How does an antibody hold a surface crowded with negative charge? The target, a bacterial NUDIX domain-containing protein, presents clustered glutamates beside a strand offering backbone hydrogen bonds and a greasy methionine. Every structure and binding effect described here is a computational prediction, not a measurement.

Target: MLLHRRTPALEVLLVHPGGPYWQRKDRGAWQIPKGEIEPGEDPETAARRETEEELGVALAGALRPLGDVRQAGGKWVTAFTLEQDLDPAAIRSNMFEIEWPPRSGTLQSFPEVSAARWLAVEEARRIMLPSQCPFLYRLVALVG

Starting antibody Fv: VH: EVQLQQSGPVLVKPGASVKISCKASGYISTKTNFHWVRQSNGKSLEWIGRILLLNGVTSYKHNFKDKASLTVDKSSSTAYMELHSLTSEDSAVYYCARDGLGYWGQGTTLTVSS VL: QAVVTQESALTTSPGETVTLTCRSSTGDVEHLLNANWVQEKPDHLFTGLIAGGRVRKPGVPARFSGSLIGDKAALTITGAQTEDEAIYFCALKHSRRKVFGGGTKLTVL

In silico complex, binder last:
Amino acid sequence: MLLHRRTPALEVLLVHPGGPYWQRKDRGAWQIPKGEIEPGEDPETAARRETEEELGVALAGALRPLGDVRQAGGKWVTAFTLEQDLDPAAIRSNMFEIEWPPRSGTLQSFPEVSAARWLAVEEARRIMLPSQCPFLYRLVALVG
Amino acid sequence: EVQLQQSGPVLVKPGASVKISCKASGYISTKTNFHWVRQSNGKSLEWIGRILLLNGVTSYKHNFKDKASLTVDKSSSTAYMELHSLTSEDSAVYYCARDGLGYWGQGTTLTVSS
Amino acid sequence: QAVVTQESALTTSPGETVTLTCRSSTGDVEHLLNANWVQEKPDHLFTGLIAGGRVRKPGVPARFSGSLIGDKAALTITGAQTEDEAIYFCALKHSRRKVFGGGTKLTVL
């Protein structure tokens, strides 16, 4: 889900993934809110559900499609956009556990989302996961 | 030592709602989730959803989104699952679990009988 | 989308080493990194054994170990004992959700 707003510049909401693998990365680590589609769930329904759950917020309004991209590792991502403002400080992330450091025998808890930011499209392009950048270009074509 | 105590068995009629509790005792981190799982016919497990004690954020398996409602009470370290619009297909044993599914409650048997 | 597959049943003998496996239908290794292994003994007694793919819960016997083998999560019991006769479930993390396998019934004769 690529959330957007106009203030008066076109801005998009990106998230920084939580966890120790991503903590040392900033440029190229920011992503759209996303998650996996479940059996019997259409992609638009999944995009809304996953975004609401990842951010701990409610979303309203009709989604508009942005098509697909292929990420590193061969994963396909289907995206939608929604015009909705939100306060990044009001985001409520879940926690997950992972063994860290590797082979330490120790579980540690990390937020699923470590940060969220509104960014102008040009700044988003510079820090976003490169494989997702086509969604920005498609958003600009869609809403101007 | 972490222990999870669930509320007792429930017998209800179709269409009813029920609320199952899960009280944690011992050391409790707010950074772990309460997971809810059901076991039907004594074999298969279905993950229903989870709630984080810290901030109350939830996630549900898609087919349980309208069936289950999860809440927590931080002051008592108690998680709750409310099940709505019950049918005989919802008859199962329901479990809560914590700390990466490491600690499990004793289970709550739900029987929905017409 | 995701189905988690386990062997339906395995038979071993006391003192033998047995390996139970768990895979996601997607084949993605990332789902295996948070694998959970849970033991169900008679009378609905559930005990968590392994979290995070390989981290034993405190108090779990050292004969239980978790690992990754190719595209599968594995639970290995080194030197199986008669009390290890149980049903073993894996759960894999798919985004913010857990997906259980069908369980493996382990018989120790």
């Amino acid at each position: 889900m690529l959330l957007h707003r106009r203030t008066p510049a076109l801005e998009v909401l990106l998230v920084h993934p939580g966890g120790p693998y991503w903590q040392r990365k900033d440029r190229g680590a920011w992503q759209i809110p996303k998650g996996e589609i479940e059996p019997g769930e259409d992609p638009e329904t999944a995009a809304r559900r996953e975004t609401e759950e990842e951010l701990g917020v409610a979303l309203a309004g009709a989604l508009r499609p942005l098509g697909d991209v292929r990420q590193a590792g061969g994963k396909w991502v289907t995206a939608f956009t929604l015009e909705q403002d939100l306060d990044p400080a009001a985001i409520r992330s879940n926690m997950f556990e992972i063994e860290w450091p590797p082979r330490s025998g120790t579980l540690q808890s990390f937020p699923e989302v470590s940060a969220a930011r509104w960014l102008a499209v040009e700044e988003a392009r510079r820090i976003m996961l490169p494989s997702q950048c086509p969604f920005l270009y498609r958003l600009v074509a869609l809403v101007g | 030592e972490v222990q999870l105590q669930q509320s007792g068995p429930v017998l209800v009629k179709p269409g009813a709602s029920v609320k199952i509790s899960c009280k944690a005792s011992g050391y409790i981190s707010t950074k772990t989730n309460f997971h809810w799982v059901r076991q039907s016919n004594g074999k298969s497990l279905e993950w229903i959803g989870r709630i984080l004690l810290l901030n109350g954020v939830t996630s549900y398996k898609h087919n349980f989104k309208d069936k289950a409602s999860l809440t927590v009470d931080k002051s008592s370290s108690t998680a709750y699952m409310e099940l709505h619009s019950l049918t005989s297909e919802d008859s199962a044993v329901y479990y809560c679990a914590r700390d990466g599914l490491g600690y499990w409650g004793q289970g709550t048997t739900l029987t929905v009988s017409s | 989308q995701a189905v988690v597959t386990q062997e339906s049943a395995l038979t071993t003998s006391p003192g033998e080493t047995v390996t139970l496996t768990c895979r996601s239908s997607t084949g993605d290794v990332e789902h295996l990194l948070n694998a959970n292994w849970v033991q169900e003994k008679p009378d609905h007694l559930f005990t968590g054994l392994i979290a995070g793919g390989r981290v034993r819960k405190p108090g779990v016997p050292a004969r239980f170990s978790g690992s990754l083998i190719g595209d599968k999560a594995a639970l290995t019991i080194t030197g199986a004992q008669t009390e290890d006769e149980a049903i073993y479930f894996c759960a894999l993390k798919h985004s913010r959700r857990k997906v259980f396998g069908g369980g493996t019934k382990l018989t120790v004769l």

Numbering is sequential along each chain. Each mutant is made from, and compared with, the running best, initially this Fv.

## Mutant 1

Heavy-chain Val57Leu, in CDR-H2, is predicted to bind better and becomes the running best. Valine rests against target Asn94 alone, while the longer leucine also reaches Arg92 and Ser93. Broader packing may explain the gain, although contacts elsewhere shift too.

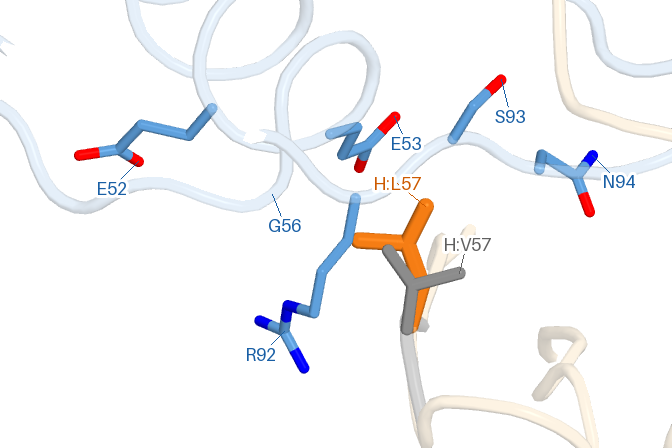
Heavy-chain Val57Leu near target Arg92, Ser93 and Asn94, with the old side chain gray, the new orange and the target blue. The close-ups each come from a single predicted structure, whose polar contacts are dashed; the text follows the consensus of the predictions, so the two can differ.

## Mutant 2

Heavy-chain Leu52Gly/Ser59Leu with light-chain Arg54Tyr ranks far lower, and no reliable complex emerges. Previously, Leu52 lay against target Asn94 and Met95, Ser59 hydrogen-bonded to target Glu53, and Arg54 paired with target Glu99. Any of these could be the costly loss.

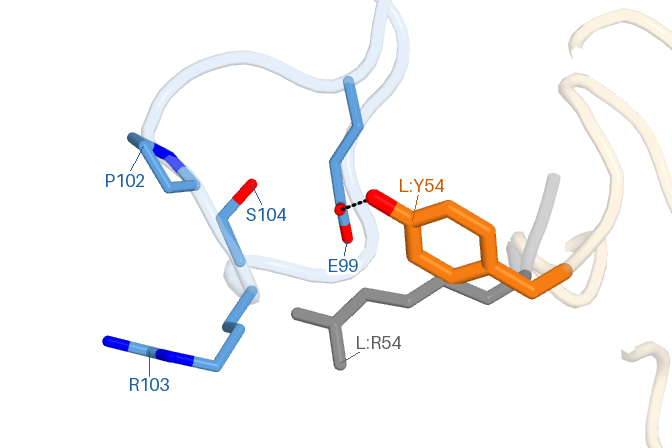
Light-chain Arg54Tyr near target Glu99 and Arg103.

## Mutant 3

With heavy-chain Asn33Tyr/Asp99Thr and light-chain Glu30Gln, predicted affinity is higher, and all are carried forward. Tyr33 keeps asparagine's hydrogen bonds to target Asn94 and the Met95 backbone, and adds packing against Met95. Thr99 removes an acid near target Glu97. Gln30 gives up a salt bridge to target Lys75 but replaces likely repulsion from Glu36 with a hydrogen bond. Their contributions cannot be separated.

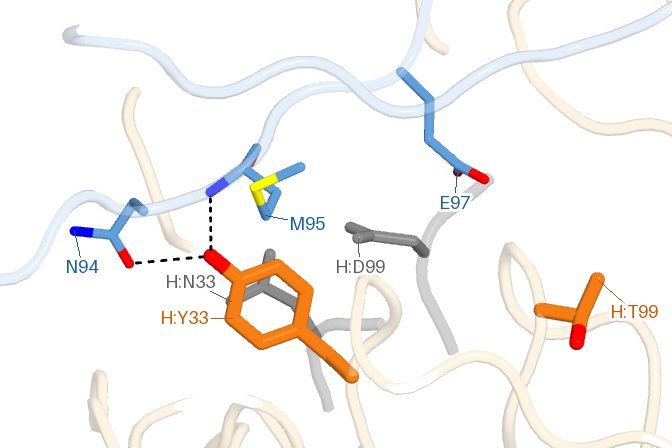
Heavy-chain Asn33Tyr/Asp99Thr near target Asn94, Met95 and Glu97.

## Mutant 4

Heavy-chain Leu57Ala with light-chain Arg54Gln is computed to be strongly unfavorable, leaving the binding mode uncertain. Alanine is probably too short to span target Arg92 through Asn94, and neutral glutamine cannot reproduce the salt bridge to target Glu99.

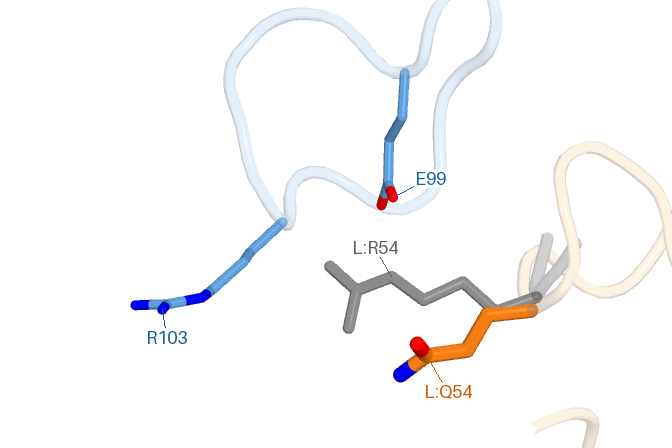
Light-chain Arg54Gln laid onto the earlier pose, near target Glu99 and Arg103.

## Mutant 5

Heavy-chain Lys31Arg with light-chain Gly52Phe/Arg54Leu ranks lower. Arg31 retains lysine's contacts with target Met95 and Ser109, and Phe52 adds packing against target Glu97 and Leu107. Leu54, however, loses the Glu99 salt bridge. Every replacement of Arg54 so far accompanies a decline, suggesting its charge matters, though none is tested alone.

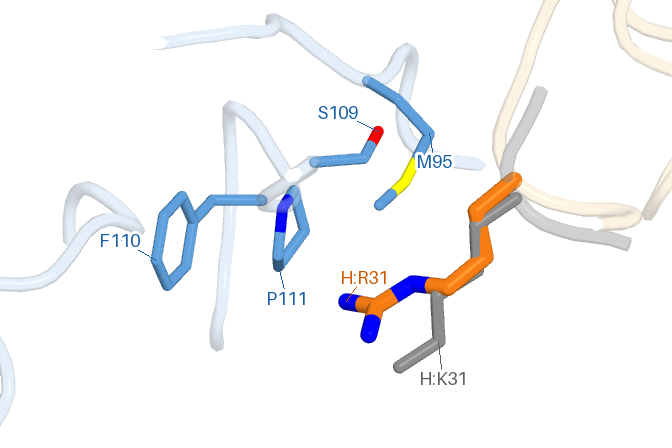
Heavy-chain Lys31Arg near target Met95 and Ser109.

## Mutant 6

Heavy-chain Tyr33Asn/Leu57Val leaves predicted affinity about unchanged, so the running best stands. Both reversions give up packing, on target Met95 and on Arg92 and Ser93 respectively, but Asn33 keeps the hydrogen bonds. Heavy-chain Arg50 gains a salt bridge to target Glu112, perhaps compensating. The larger residues are apparently not essential.

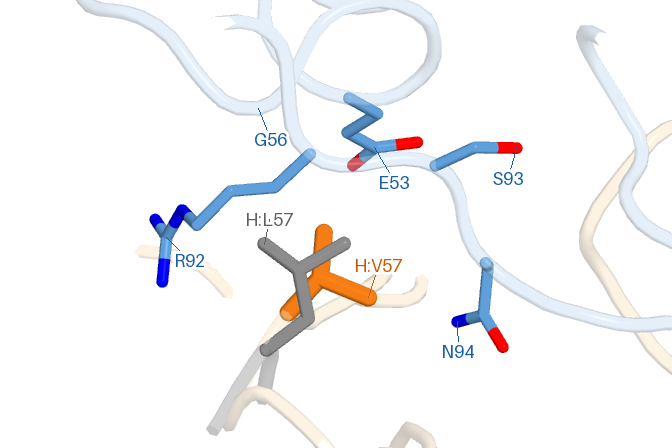
Heavy-chain Leu57Val near target Arg92, Ser93 and Asn94.

## Mutant 7

Light-chain Lys93Val, in CDR-L3, ranks about level and is not kept. Lysine only grazes target Phe96 in the running best, and valine makes no lasting contact. A positive charge without an acidic partner seems to contribute little.

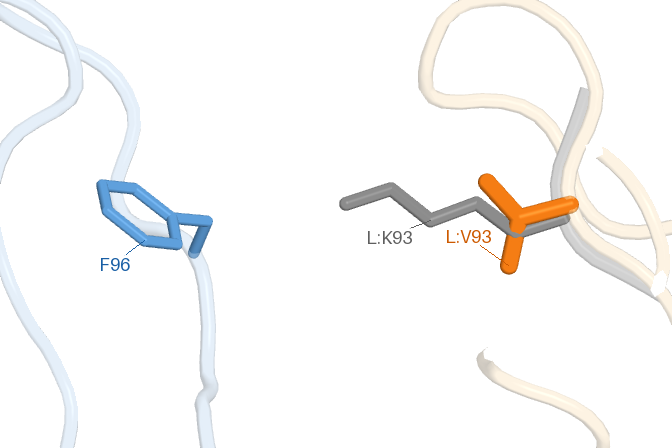
Light-chain Lys93Val near target Phe96.

## Mutant 8

Heavy-chain Lys31Leu/Leu57Val with light-chain Gln30Ala is predicted to bind much worse. Leu31 still touches target Met95, but its backbone hydrogen bond to Ser109 disappears. Ala30 cannot hydrogen-bond to target Glu36, and Val57 again contacts only target Asn94. Since mutant 6 tolerates that valine, the other substitutions, or the combination, are likelier causes.

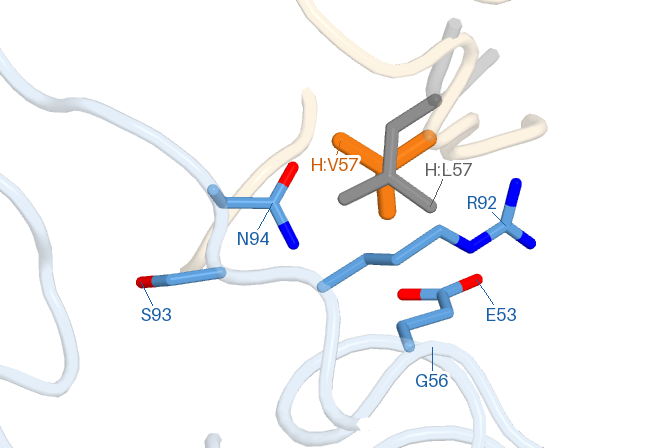
Heavy-chain Leu57Val near target Arg92, Ser93 and Asn94.

## Mutant 9

For light-chain Arg96Gln, predicted affinity is far lower, with no dependable placement of the antibody. This CDR-L3 arginine forms salt bridges with target Glu50, Glu53 and Glu112. Glutamine is polar but shorter and uncharged, so this isolated substitution suggests that the acidic cluster needs a long cation.

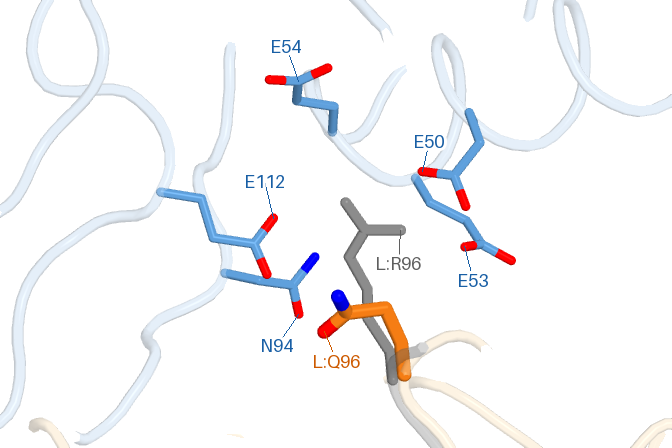
Light-chain Arg96Gln laid onto the earlier pose, near target Glu50, Glu53 and Glu112.

## Mutant 10

Heavy-chain Arg50Thr is computed to be unfavorable. Arginine hydrogen-bonds to target Asn94, which the short threonine seemingly cannot reach. Losing positive charge near an acidic surface may add to the cost.

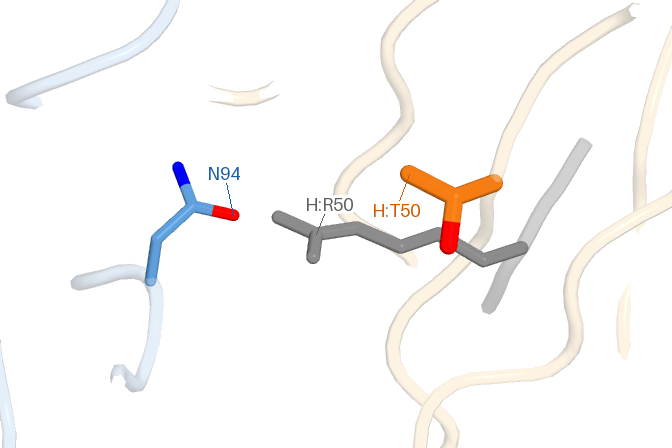
Heavy-chain Arg50Thr near target Asn94.

## Mutant 11

Heavy-chain Tyr33Ser/Gly100Ser with light-chain Gln30Glu ranks lower. Ser33 loses the hydrogen bonds to target Asn94 and Met95 that both tyrosine and asparagine make. Glu30 exchanges the hydrogen bond to target Glu36 for the original Lys75 salt bridge, while Ser100 merely brushes target Glu97 and Leu107. Ser33 is a plausible but unproven cause.

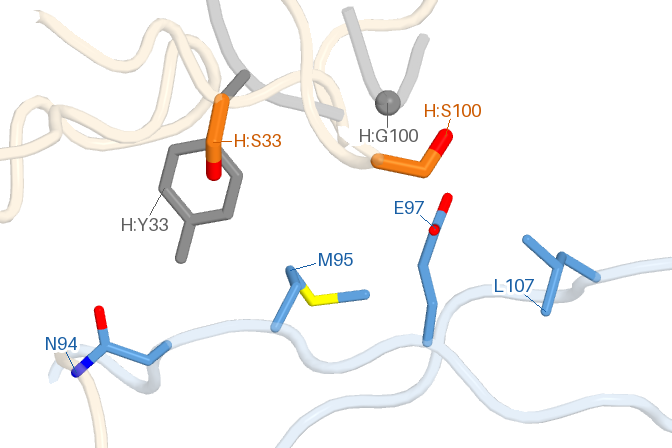
Heavy-chain Tyr33Ser/Gly100Ser near target Asn94, Met95, Glu97 and Leu107.

## Mutant 12

Heavy-chain Gly56Leu with light-chain His94Phe is predicted to bind better, and both join the running best. Leu56, like glycine, scarcely meets target Arg92, and neither His94 nor Phe94 holds a persistent target contact here. The contacts do not explain the gain.

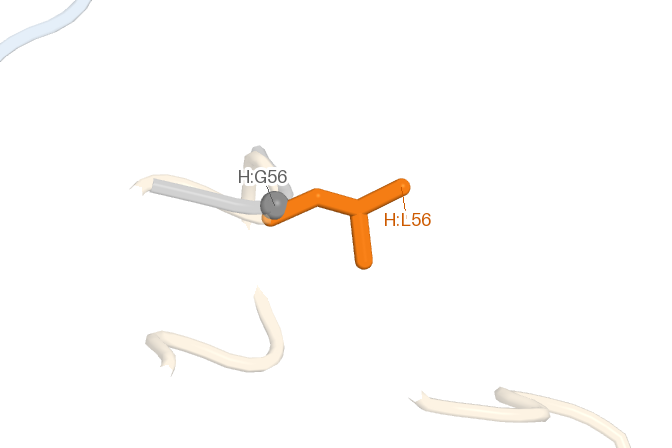
Heavy-chain Gly56Leu and light-chain His94Phe, with no target residue close enough to draw.

## Mutant 13

Heavy-chain Asn55Trp ranks much lower. Asn55 hydrogen-bonds through its backbone to target Arg92 and through its side chain to the Ser93 backbone. Tryptophan still leans on Arg92 but loses those bonds, suggesting that this CDR-H2 position needs a compact polar fit more than added surface.

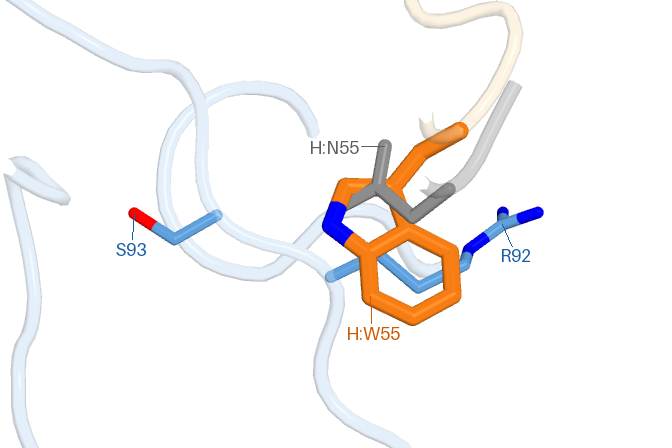
Heavy-chain Asn55Trp near target Arg92 and Ser93.

## Mutant 14

Heavy-chain Arg50Asn/Leu52Asp with light-chain Arg96Ile is predicted to bind far worse and yields no trustworthy pose. The substitutions remove the arginine bonded to target Asn94, put an acid where leucine meets target Met95, and take the cation from the glutamate cluster. Given mutant 9, losing Arg96 might suffice.

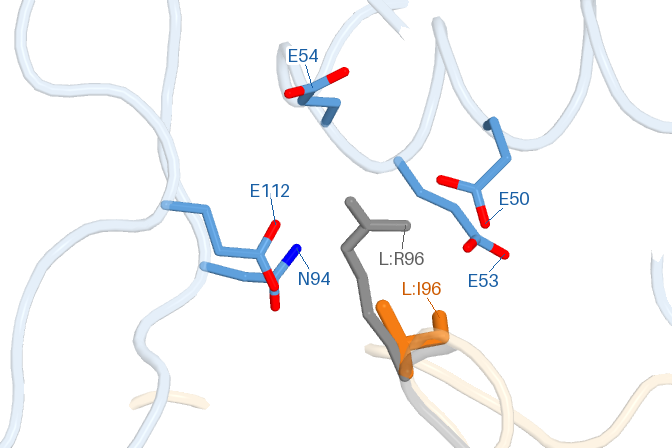
Light-chain Arg96Ile laid onto the earlier pose, near target Glu50, Glu53 and Glu112.

## Mutant 15

Predicted affinity hardly moves with heavy-chain Ile28Thr/Gly100Ser, and neither is kept. Position 28 stays clear of the target with either side chain. Ser100, in CDR-H3, gains a hydrogen bond to target Glu97, perhaps worth little more than the bonds to water it replaces.

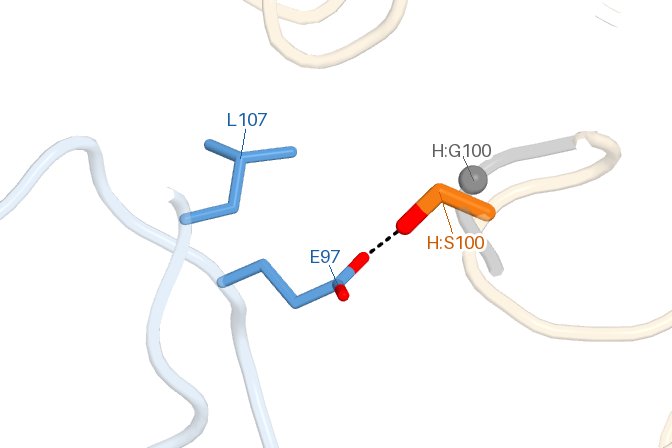
Heavy-chain Gly100Ser near target Glu97 and Leu107.

## Mutant 16

Light-chain Arg97Gly is computed to be highly unfavorable, and the complex cannot be placed with confidence. Arginine pairs with target Glu38 and Glu53 despite the like charge of nearby Arg49. Glycine removes those salt bridges and may also loosen CDR-L3.

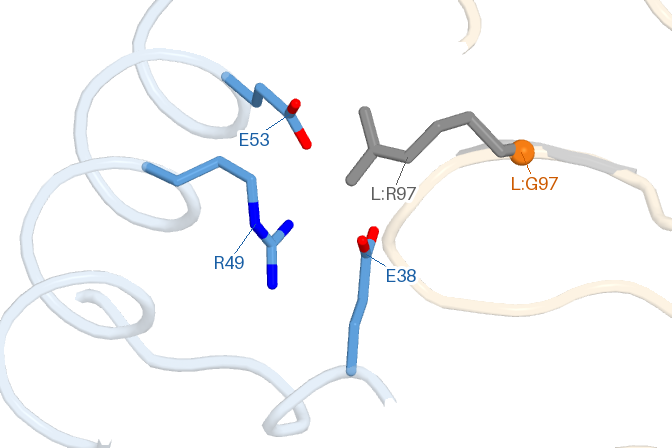
Light-chain Arg97Gly laid onto the earlier pose, near target Glu38, Arg49 and Glu53.

## What the target wants

The overall best is mutant 12, carrying heavy-chain Asn33Tyr/Gly56Leu/Val57Leu/Asp99Thr and light-chain Glu30Gln/His94Phe. It ranks far higher than the start, and its modelled interface is moderately confident.

Final Fv: VH: EVQLQQSGPVLVKPGASVKISCKASGYISTKTYFHWVRQSNGKSLEWIGRILLLNLLTSYKHNFKDKASLTVDKSSSTAYMELHSLTSEDSAVYYCARTGLGYWGQGTTLTVSS VL: QAVVTQESALTTSPGETVTLTCRSSTGDVQHLLNANWVQEKPDHLFTGLIAGGRVRKPGVPARFSGSLIGDKAALTITGAQTEDEAIYFCALKFSRRKVFGGGTKLTVL

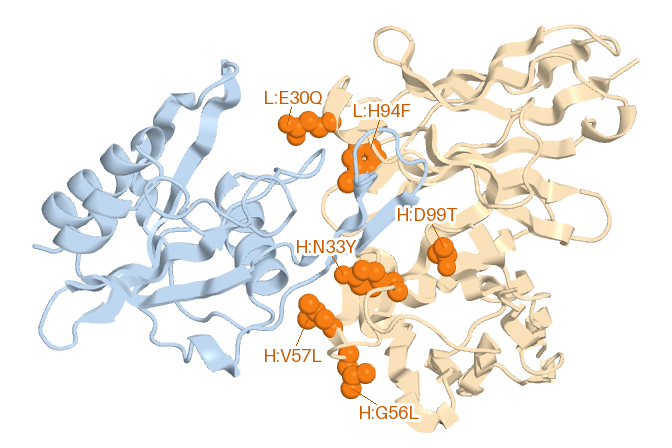
The final complex, target pale blue and antibody pale orange, with side chains that differ from the start as orange spheres.

The predictions most clearly favor long cations at light-chain Arg96 and Arg97, facing target Glu38, Glu50, Glu53 and Glu112. Light-chain Arg54, opposite target Glu99, probably helps too, though it is only ever changed in combination.

Along target Arg92 to Met95, they favor hydrogen bonding from a compact heavy-chain Asn55, a long Arg50, and tyrosine or asparagine at position 33. Heavy-chain Leu52 and Leu57 supply nonpolar packing, with valine at 57 tolerated in one setting. More tentatively, they favor keeping heavy-chain Lys31 and having neutral polar residues at heavy-chain 99 and light-chain 30, near target acids.

They disfavor removing the paired arginines, shortening side chains until their hydrogen bonds vanish, and placing a bulky ring at heavy-chain 55.